# Tuning a nanobody against a Helicobacter DUF4333 protein

The target is a DUF4333 domain-containing protein from Helicobacter. Its site combines a hydrophobic helix face with neighboring strands and loops that carry aromatic, polar and acidic side chains.

Target sequence: MKKLGAFVMSVVVTGMLSGCFDSTPSCDNKVITQHLNDVLTELYKNVATFSLSEYKTERVDDNAKKVTCQAKISVTAFGQTNTDILRYTAQNTGKDIEVEILDD

Starting nanobody sequence: EVQLVESGGGVVQPGGSLRLSCAASGFTISSSYMYWYRQAAGIERELIASINPDGNTYYVKSVKGRFTISRDNSENTMYLQMNSLRAEDTGLYYCAKPRSKSFLLPLLFPERNFYWGQGTLVTVSS

The predicted pose of the binder on its target:
């Protein structure tokens, strides 16, 4: 079966699970957002560059520790710069944070 | 129904020229970003050129100065003039139209975010 939502990545967040903190990630967590930008930049360095801002929570599922997010993304590609919306999820799996970019 | 039909491919010697055509139907070509991609055997499709609704063009470094994208709005047709052809230009050439207004999604997920033509084969050999 083909996977949908092709971009899945894991971010190890040292110290986030210590003490009484074992929670649903925030959309603007800097470790997550920096990793997302770094992965996109490395994968597309010959075609595009990206800048993320203006994070927005669409949906929270605290049982799954999963948040669905939007971010404003500035895309420089094909000789031009445009803004668009990047949709992604971040899920605390207990060992790491799994981030998936949505194709919709 | 959006359709794209490429033509003009063929066999040419190094240093030669070809002009590819992309006949469009189901939309007005001047109202859309339009793209040329190519695919060498065993490799993913790669962007080579684009033209936006305002007529501004973009070319990747490997073809810039040799290829020229243009369109004829009265014929609803886009062209790719290819000059000074090299062996590494051999491949299947596709025109493509974005399926939505998103600038991001065709970049990240090209297979499902473009309408594609069938492709036209260009072979550069002596």
């Amino acid at each position: 079966m083909k996977k949908l939502g092709a971009f899945v990545m894991s971010v190890v967040v040292t110290g986030m699970l210590s003490g009484c903190f074992d929670s649903t990630p925030s959309c603007d967590n800097k470790v997550i957002t920096q990793h997302l930008n770094d992965v996109l930049t490395e994968l597309y360095k010959n075609v595009a560059t990206f800048s993320l801002s203006e994070y927005k929570t669409e949906r929270v599922d605290d049982n799954a520790k999963k948040v669905t997010c939007q971010a404003k993304i500035s895309v420089t590609a094909f000789g031009q710069t445009n803004t668009d919306i990047l949709r992604y999820t971040a899920q605390n799996t207990g060992k790491d944070i799994e981030v998936e970019i949505l194709d919709d | 129904e959006v359709q794209l039909v490429e033509s003009g491919g063929g066999v040419v010697q190094p240093g030669g020229s070809l002009r590819l055509s992309c006949a469009a139907s189901g939309f007005t070509i001047s109202s859309s970003y339009m793209y040329w991609y190519r695919q060498a055997a065993g490799i993913e499709r790669e962007l080579i050129a684009s033209i936006n609704p305002d007529g501004n063009t973009y070319y990747v470094k490997s073809v810039k100065g040799r290829f020229t994208i243009s369109r004829d709005n009265s014929e609803n047709t886009m062209y790719l003039q290819m000059n000074s052809l090299r062996a590494e230009d051999t491949g299947l050439y596709y025109c493509a139209k974005p399926r939505s207004k998103s600038f991001l999604l065709p970049l990240l997920f090209p297979e499902r975010n473009f309408y594609w033509g069938q492709g036209t084969l260009v072979t550069v050999s002596s």

Every structure and binding outcome here is a computer prediction, not a measurement. Numbering runs sequentially along each chain, with no antibody scheme. Each variant is built on the best design so far, called the parent sequence, and all mutations are in the binder.

## 1. p.Leu105Arg/p.Leu108Asp

Problem: How does binding shift, if at all, with p.Leu105Arg/p.Leu108Asp?

Solution: It is predicted to shift downward. In the parent's CDR3 loop, Leu105 only grazes the target, but Leu108 nestles against target Phe7, Leu40, Tyr44 and Phe50. The variant has no reliable bound structure. Burying a charge at 108 is a plausible cause, though neither mutation is tested alone.

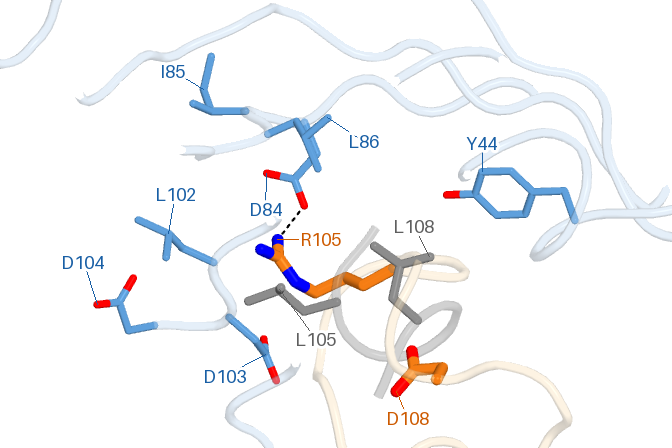
The p.Leu105Arg/p.Leu108Asp sites, with old side chains in gray, new ones in orange, and target residues including Tyr44, Asp84 and Asp103 in blue. Here and below, any dashes link polar atoms that lie close in one sampled model; a bond that most other predictions lack is treated as absent in the text.

## 2. p.Tyr58Trp/p.Arg112Val

Problem: Does p.Tyr58Trp/p.Arg112Val give better affinity than the parent sequence?

Solution: No, poorer predicted affinity. Tyr58 in CDR2 rests on target Phe78 and Gly79, while Arg112 in CDR3 forms a salt bridge with target Asp103. Valine cannot keep that bridge and tryptophan needs more room, but the variant's placement is too uncertain to show which matters.

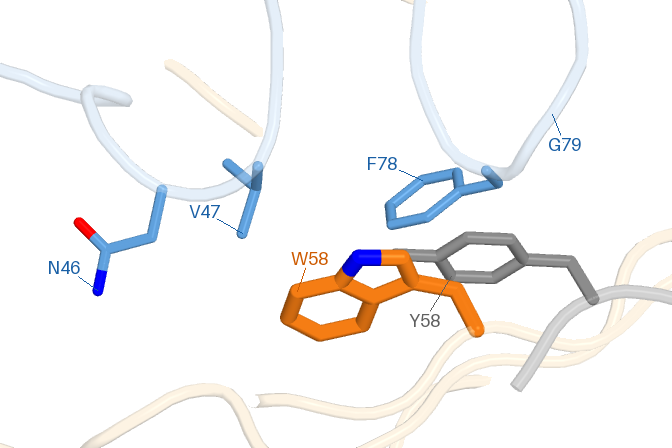
Mutation p.Tyr58Trp beside target Val47, Phe78 and Gly79.

## 3. p.Tyr35Trp/p.Tyr58Ser

Problem: Where does p.Tyr35Trp/p.Tyr58Ser land relative to the parent sequence?

Solution: About on par in the prediction, so the parent stays. In CDR1, Trp35 only brushes target Phe78, which Tyr35 packs against. Binder Ser58 keeps Phe78 but loses Gly79, and binder Leu108 leaves target Phe50. A ring at 58 appears dispensable, at least in this pairing.

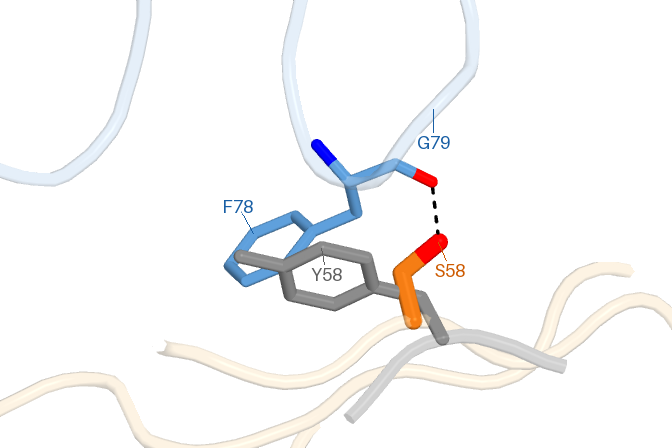
Mutation p.Tyr58Ser beside target Phe78 and Gly79.

## 4. p.Tyr58Val/p.Phe109Met

Problem: What happens to binding with p.Tyr58Val/p.Phe109Met?

Solution: It is expected to go down. The binder gives up the Tyr58 ring on target Phe78 and the CDR3 Phe109 ring on target Ala6, Phe7, Ile101 and Asp103. No dependable complex emerges, perhaps because aliphatic side chains cover these surfaces less well.

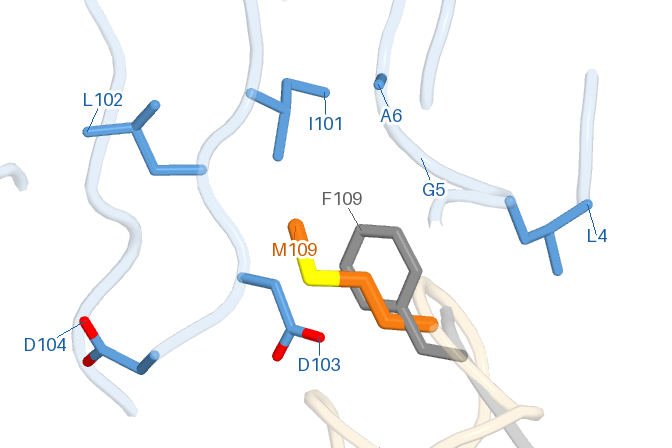
Mutation p.Phe109Met near target Ala6, Ile101 and Asp103.

## 5. p.Asn52Tyr/p.Ser102Ala

Problem: Does p.Asn52Tyr/p.Ser102Ala raise, lower or preserve binding?

Solution: It lowers predicted binding. Asn52 in CDR2 skims target Gln80, and Ser102 in CDR3 hydrogen-bonds to target Asp84. Tyrosine may crowd the first spot and alanine lacks the hydroxyl for the second, though there is no trustworthy structure to check.

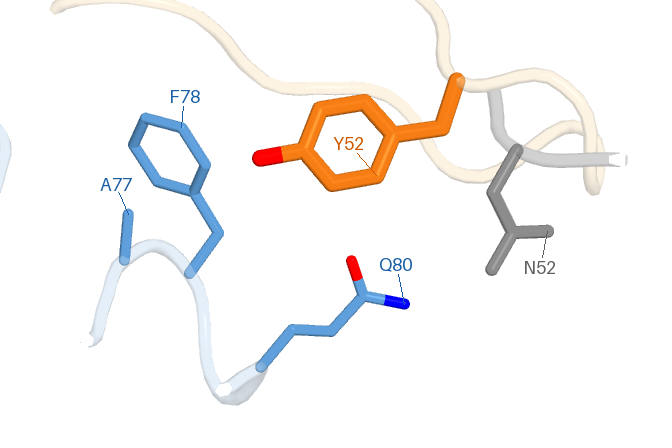
Mutation p.Asn52Tyr near target Ala77, Phe78 and Gln80.

## 6. p.Ser102Ala/p.Phe109Tyr

Problem: Which way, if any, does p.Ser102Ala/p.Phe109Tyr shift binding?

Solution: Computed binding shifts downward. Alanine again removes the hydroxyl that bonds to target Asp84, while tyrosine adds one to a ring lying against nonpolar target Phe7 and Ile101. Either could hurt, and the variant's binding geometry is unresolved.

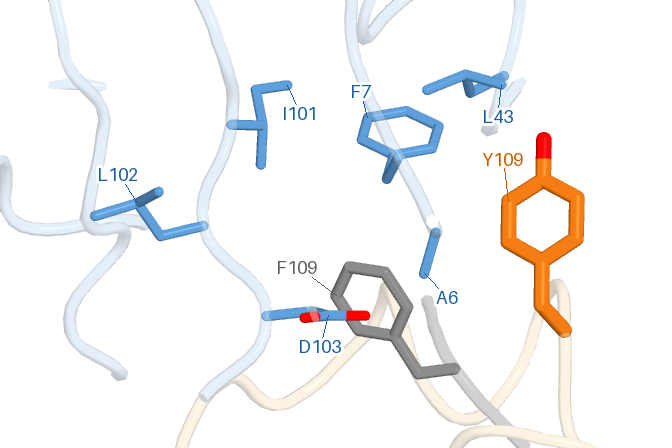
Mutation p.Phe109Tyr near target Phe7, Ile101 and Asp103.

## 7. p.Tyr35Asp/p.Arg112Gln

Problem: Does p.Tyr35Asp/p.Arg112Gln improve on the parent's affinity?

Solution: No, modelled affinity is poorer. Aspartate puts a charge where binder Tyr35 meets target Phe78, and glutamine removes the charge that pairs with target Asp103. Both are possible costs, but the variant cannot be placed with confidence. The starting design remains the parent sequence.

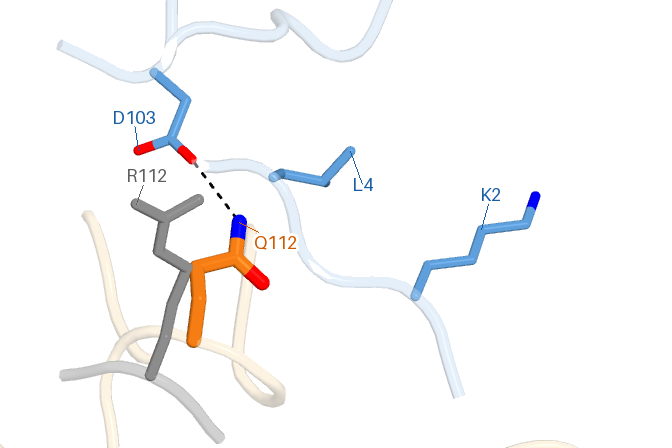
Mutation p.Arg112Gln near target Lys2, Leu4 and Asp103.

## 8. p.Phe103Trp/p.Asn113Ser

Problem: Where does p.Phe103Trp/p.Asn113Ser stand against the parent sequence?

Solution: Below it, as modelled. In CDR3, Phe103 fits against target Val75, Ala77, Phe78 and Asn82, and Asn113 hydrogen-bonds to target Asp103. Tryptophan may be too bulky or serine too short; no convincing complex is available to decide.

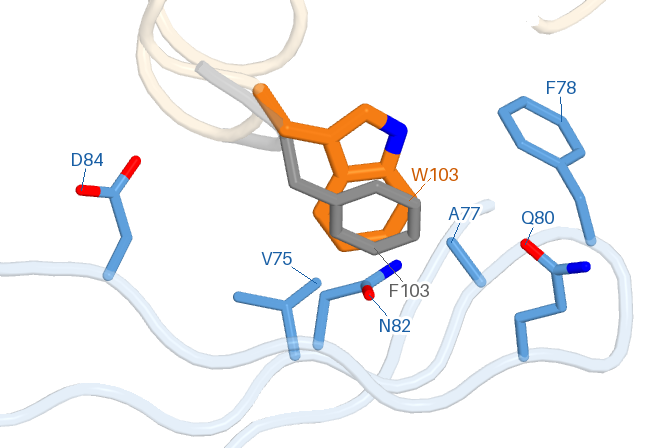
Mutation p.Phe103Trp among target Val75, Ala77, Phe78 and Asn82.

## 9. p.Leu104Val/p.Leu105Lys

Problem: What happens to binding with p.Leu104Val/p.Leu105Lys?

Solution: It is predicted to go up sharply, and this variant becomes the parent sequence. In CDR3, Leu104 reaches target Phe50, Ile73, Asp84 and Leu86. The shorter Val104 sits on target Val75, Asn82 and Asp84, with a backbone hydrogen bond to Tyr44. Binder Lys105, like the leucine before it, makes only light contact, but near target Asp84 and Asp104 its charge probably suits better.

The whole binder shifts. Its Ser102 and Phe103 lose hydrogen bonds to target Asp84, and the Phe103 backbone bonds to target Asn82 instead. Binder Leu108 loses its backbone bond to target Tyr44 but gains Leu43, while framework Leu47 meets target Val47. The gain may come from this reseating, which cannot be assigned to either mutation alone.

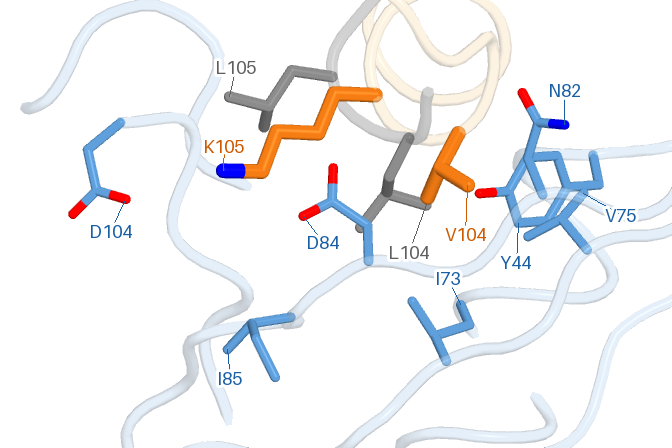
Mutations p.Leu104Val/p.Leu105Lys with target Tyr44, Val75, Asn82, Asp84 and Asp104.

## 10. p.Tyr33Arg/p.Leu107Ile

Problem: Does p.Tyr33Arg/p.Leu107Ile raise, lower or preserve binding?

Solution: It greatly lowers predicted binding. In CDR1, Tyr33 lightly touches target Gln80 and Asn82, whereas Arg33 finds no lasting partner. In CDR3, Leu107 spans target Tyr44, Val47 and Phe78, but Ile107 keeps only Tyr44, adding a backbone bond to it. Binder Phe103 loses its bond to target Asn82 and several starting contacts return, suggesting a slide back toward the earlier seating.

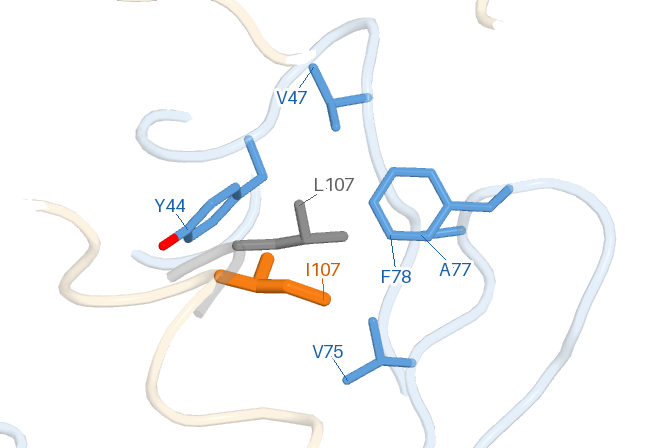
Mutation p.Leu107Ile near target Tyr44, Val47 and Phe78.

## 11. p.Ser50Met/p.Arg112Asn

Problem: How does binding shift, if at all, with p.Ser50Met/p.Arg112Asn?

Solution: It shifts upward in the prediction, and both mutations carry forward. In CDR2, Ser50 hardly reaches target Phe78, while the longer, nonpolar Met50 packs against it. Binder Asn112 gives up the salt bridge to target Asp103. The new packing may outweigh that loss, or the bridge may be worth little here.

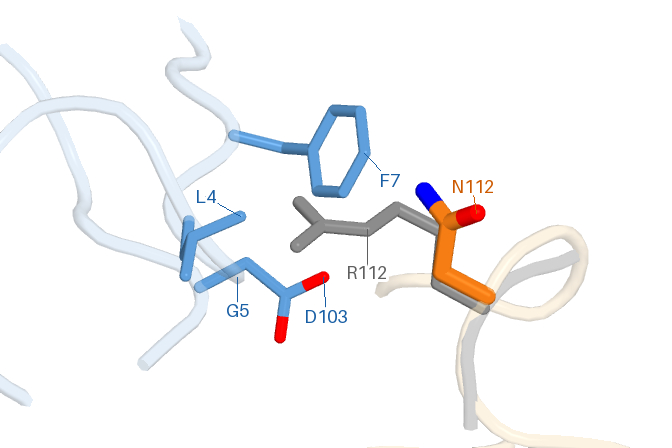
Mutation p.Arg112Asn near target Phe7 and Asp103.

## 12. p.Asn52Gln/p.Tyr58Asn

Problem: Does p.Asn52Gln/p.Tyr58Asn give better affinity than the parent sequence?

Solution: No, poorer computed affinity. Binder Gln52 gains a hydrogen bond to target Gln80, and Asn58 gains one to the backbone of target Phe78. However, binder Tyr35, Phe103 and Leu107 all lose their packing on Phe78. The new bonds, even with added contact at target Thr83 and Met9, seem a poor trade for enclosing that ring.

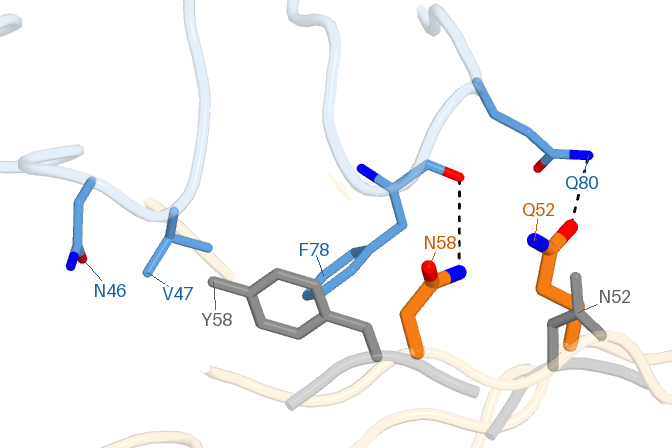
Mutations p.Asn52Gln/p.Tyr58Asn beside target Phe78 and Gln80.

## 13. p.Ser102Ala/p.Val104Leu

Problem: Where does p.Ser102Ala/p.Val104Leu land relative to the parent sequence?

Solution: Far below it in predicted binding. Binder position 102 makes little contact before or after. The restored Leu104 reaches back to target Phe50 and Ile73 and loses the backbone bond to Tyr44, while binder Tyr35 and Leu47 come off target Phe78. This fits a preference for valine at 104, though the alanine may contribute.

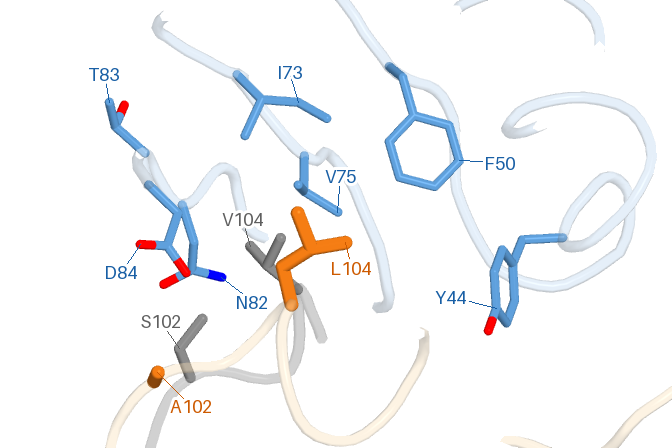
Mutations p.Ser102Ala/p.Val104Leu with target Tyr44, Phe50, Ile73 and Asp84.

## 14. p.Ser100Arg/p.Asn112Lys

Problem: What happens to binding with p.Ser100Arg/p.Asn112Lys?

Solution: It is expected to go up, making this variant the parent sequence. In CDR3, Ser100 has no stable partner, but Arg100 hydrogen-bonds to the backbone of target Asp104. Binder Lys112, like Asn112, only grazes target Asp103, while binder Lys105 gains a salt bridge to target Asp84. Extra positive charge plausibly suits this acidic edge.

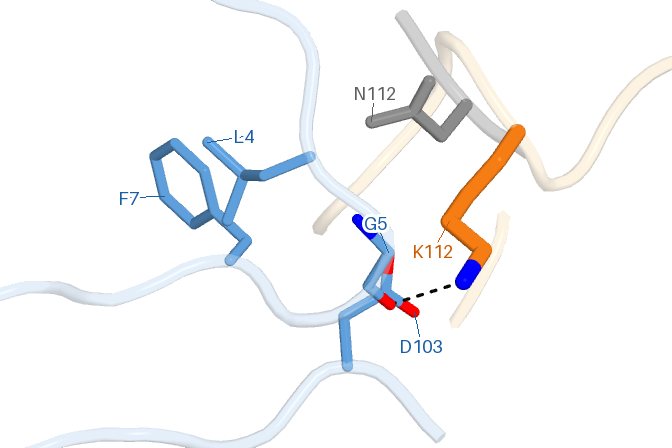
Mutation p.Asn112Lys near target Phe7 and Asp103.

## 15. p.Leu108Asn/p.Phe109Asn

Problem: Does p.Leu108Asn/p.Phe109Asn raise, lower or preserve binding?

Solution: It lowers modelled binding steeply. Binder Leu108 lies on the target helix at Leu40, Leu43 and Tyr44, and Phe109 covers target Phe7, Ile101 and Asp103. With asparagines there, no credible complex forms, probably because polar amides match this largely greasy surface poorly.

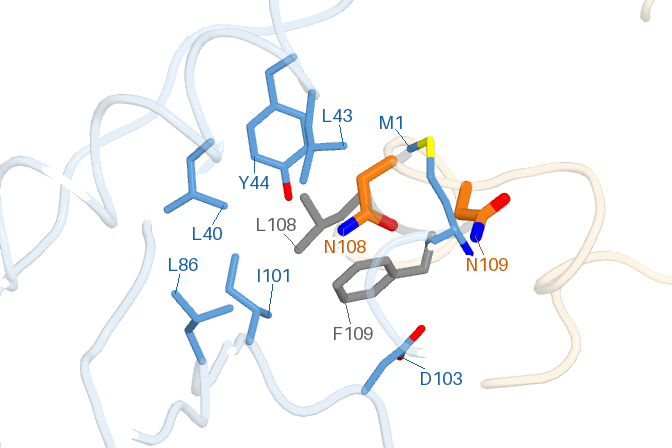
Mutations p.Leu108Asn/p.Phe109Asn near target Leu40, Leu43, Tyr44 and Ile101.

## 16. p.Ser102Tyr/p.Leu108Phe

Problem: Which way, if any, does p.Ser102Tyr/p.Leu108Phe shift binding?

Solution: Far downward, by prediction. In this parent, Ser102 hydrogen-bonds to and packs against target Asn82, while Leu108 fits the target helix. Aromatic rings may overfill either space, although the variant's position is too doubtful to confirm a clash.

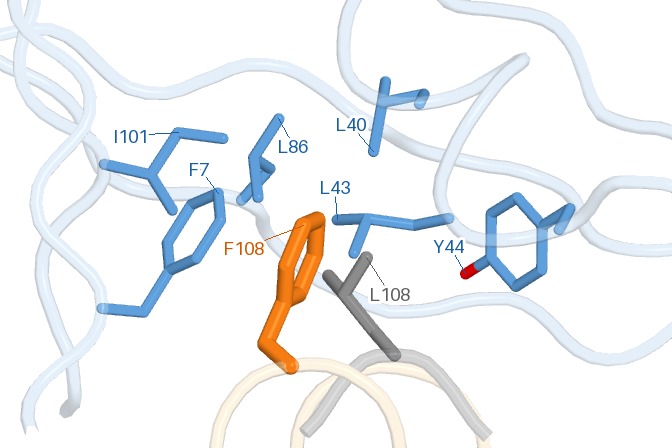
Mutation p.Leu108Phe near target Leu40, Leu43 and Tyr44.

## 17. p.Leu108Tyr/p.Phe109Leu

Problem: Does p.Leu108Tyr/p.Phe109Leu improve on the parent's affinity?

Solution: No, predicted affinity is far poorer. Binder Tyr108 trades target Leu40 for Leu86, and Leu109 no longer packs against target Ile101. Binder Lys105 and Asn113 also lose their links to target Asp84 and Asp103, respectively. Shape seems to matter here as well as hydrophobicity.

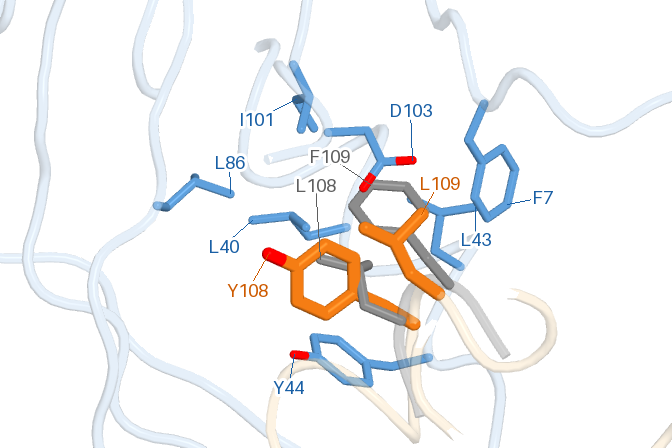
Mutations p.Leu108Tyr/p.Phe109Leu with target Phe7, Leu40, Leu86 and Ile101.

## 18. p.Tyr35Leu/p.Phe103Met

Problem: Where does p.Tyr35Leu/p.Phe103Met stand against the parent sequence?

Solution: Far below it, as computed. Binder Leu35 loses hold of target Phe78. Binder Phe103 covers target Val75, Ala77, Phe78 and Gln80 through Asn82, whereas Met103 merely brushes Asn82, without the backbone bond. The salt bridge from binder Lys105 also goes. Broad, flat rings appear to suit this region better.

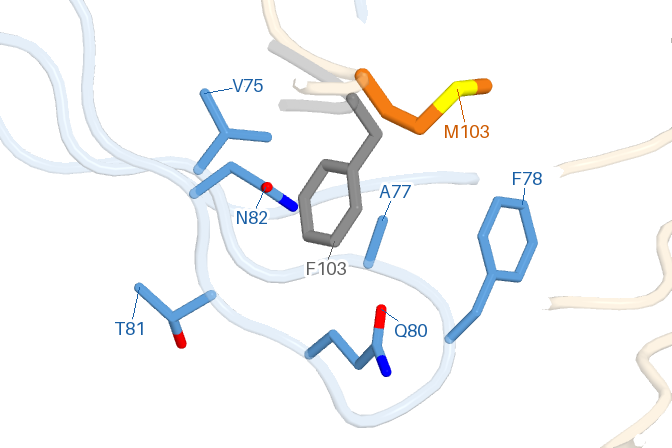
Mutation p.Phe103Met among target Val75, Phe78, Gln80 and Asn82.

## What this target wants from a binder

The best design is variant 14, predicted to bind far better than the start. Relative to that start, it carries p.Ser50Met/p.Ser100Arg/p.Leu104Val/p.Leu105Lys/p.Arg112Lys.

Final sequence: EVQLVESGGGVVQPGGSLRLSCAASGFTISSSYMYWYRQAAGIERELIAMINPDGNTYYVKSVKGRFTISRDNSENTMYLQMNSLRAEDTGLYYCAKPRRKSFVKPLLFPEKNFYWGQGTLVTVSS

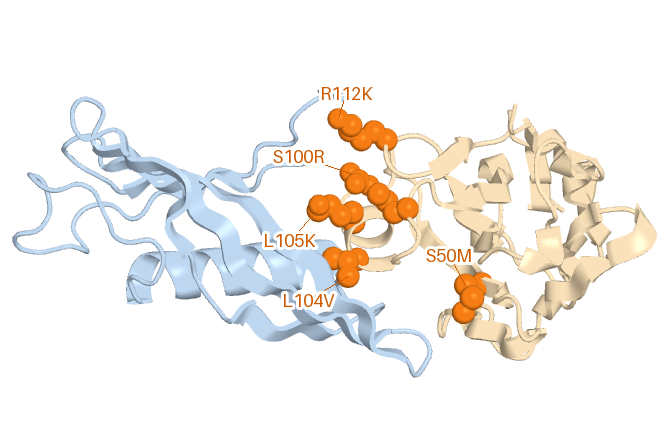
The final complex, with the target in pale blue, the binder in pale orange and side chains that differ from the start as orange spheres.

The predictions favor a closely fitted hydrophobic CDR3: Phe103 against target Val75, Ala77 and Asn82, a compact Val104 beside it, Leu107 across target Tyr44 and Val47, Leu108 on the helix, and Phe109 over target Phe7 and Ile101. They also favor surrounding target Phe78 with nonpolar surface, supplied by binder Tyr35, Leu47, Met50 and Tyr58 along with Phe103 and Leu107.

At the acidic edge formed by target Asp84, Asp103 and Asp104, the favored design has positive side chains at binder positions 100, 105 and 112, though it needs no salt bridge from 112. Binder Tyr33, Ser102 and Asn113 add hydrogen bonds to target Gln80, Asn82 and Asp103, respectively.

Because the mutations come in pairs, these individual preferences are inferences. With that caution, the predictions argue against polar or aromatic residues at binder position 108, replacing either Phe103 or Phe109, returning to leucine at 104, and gaining hydrogen bonds at the cost of packing around target Phe78.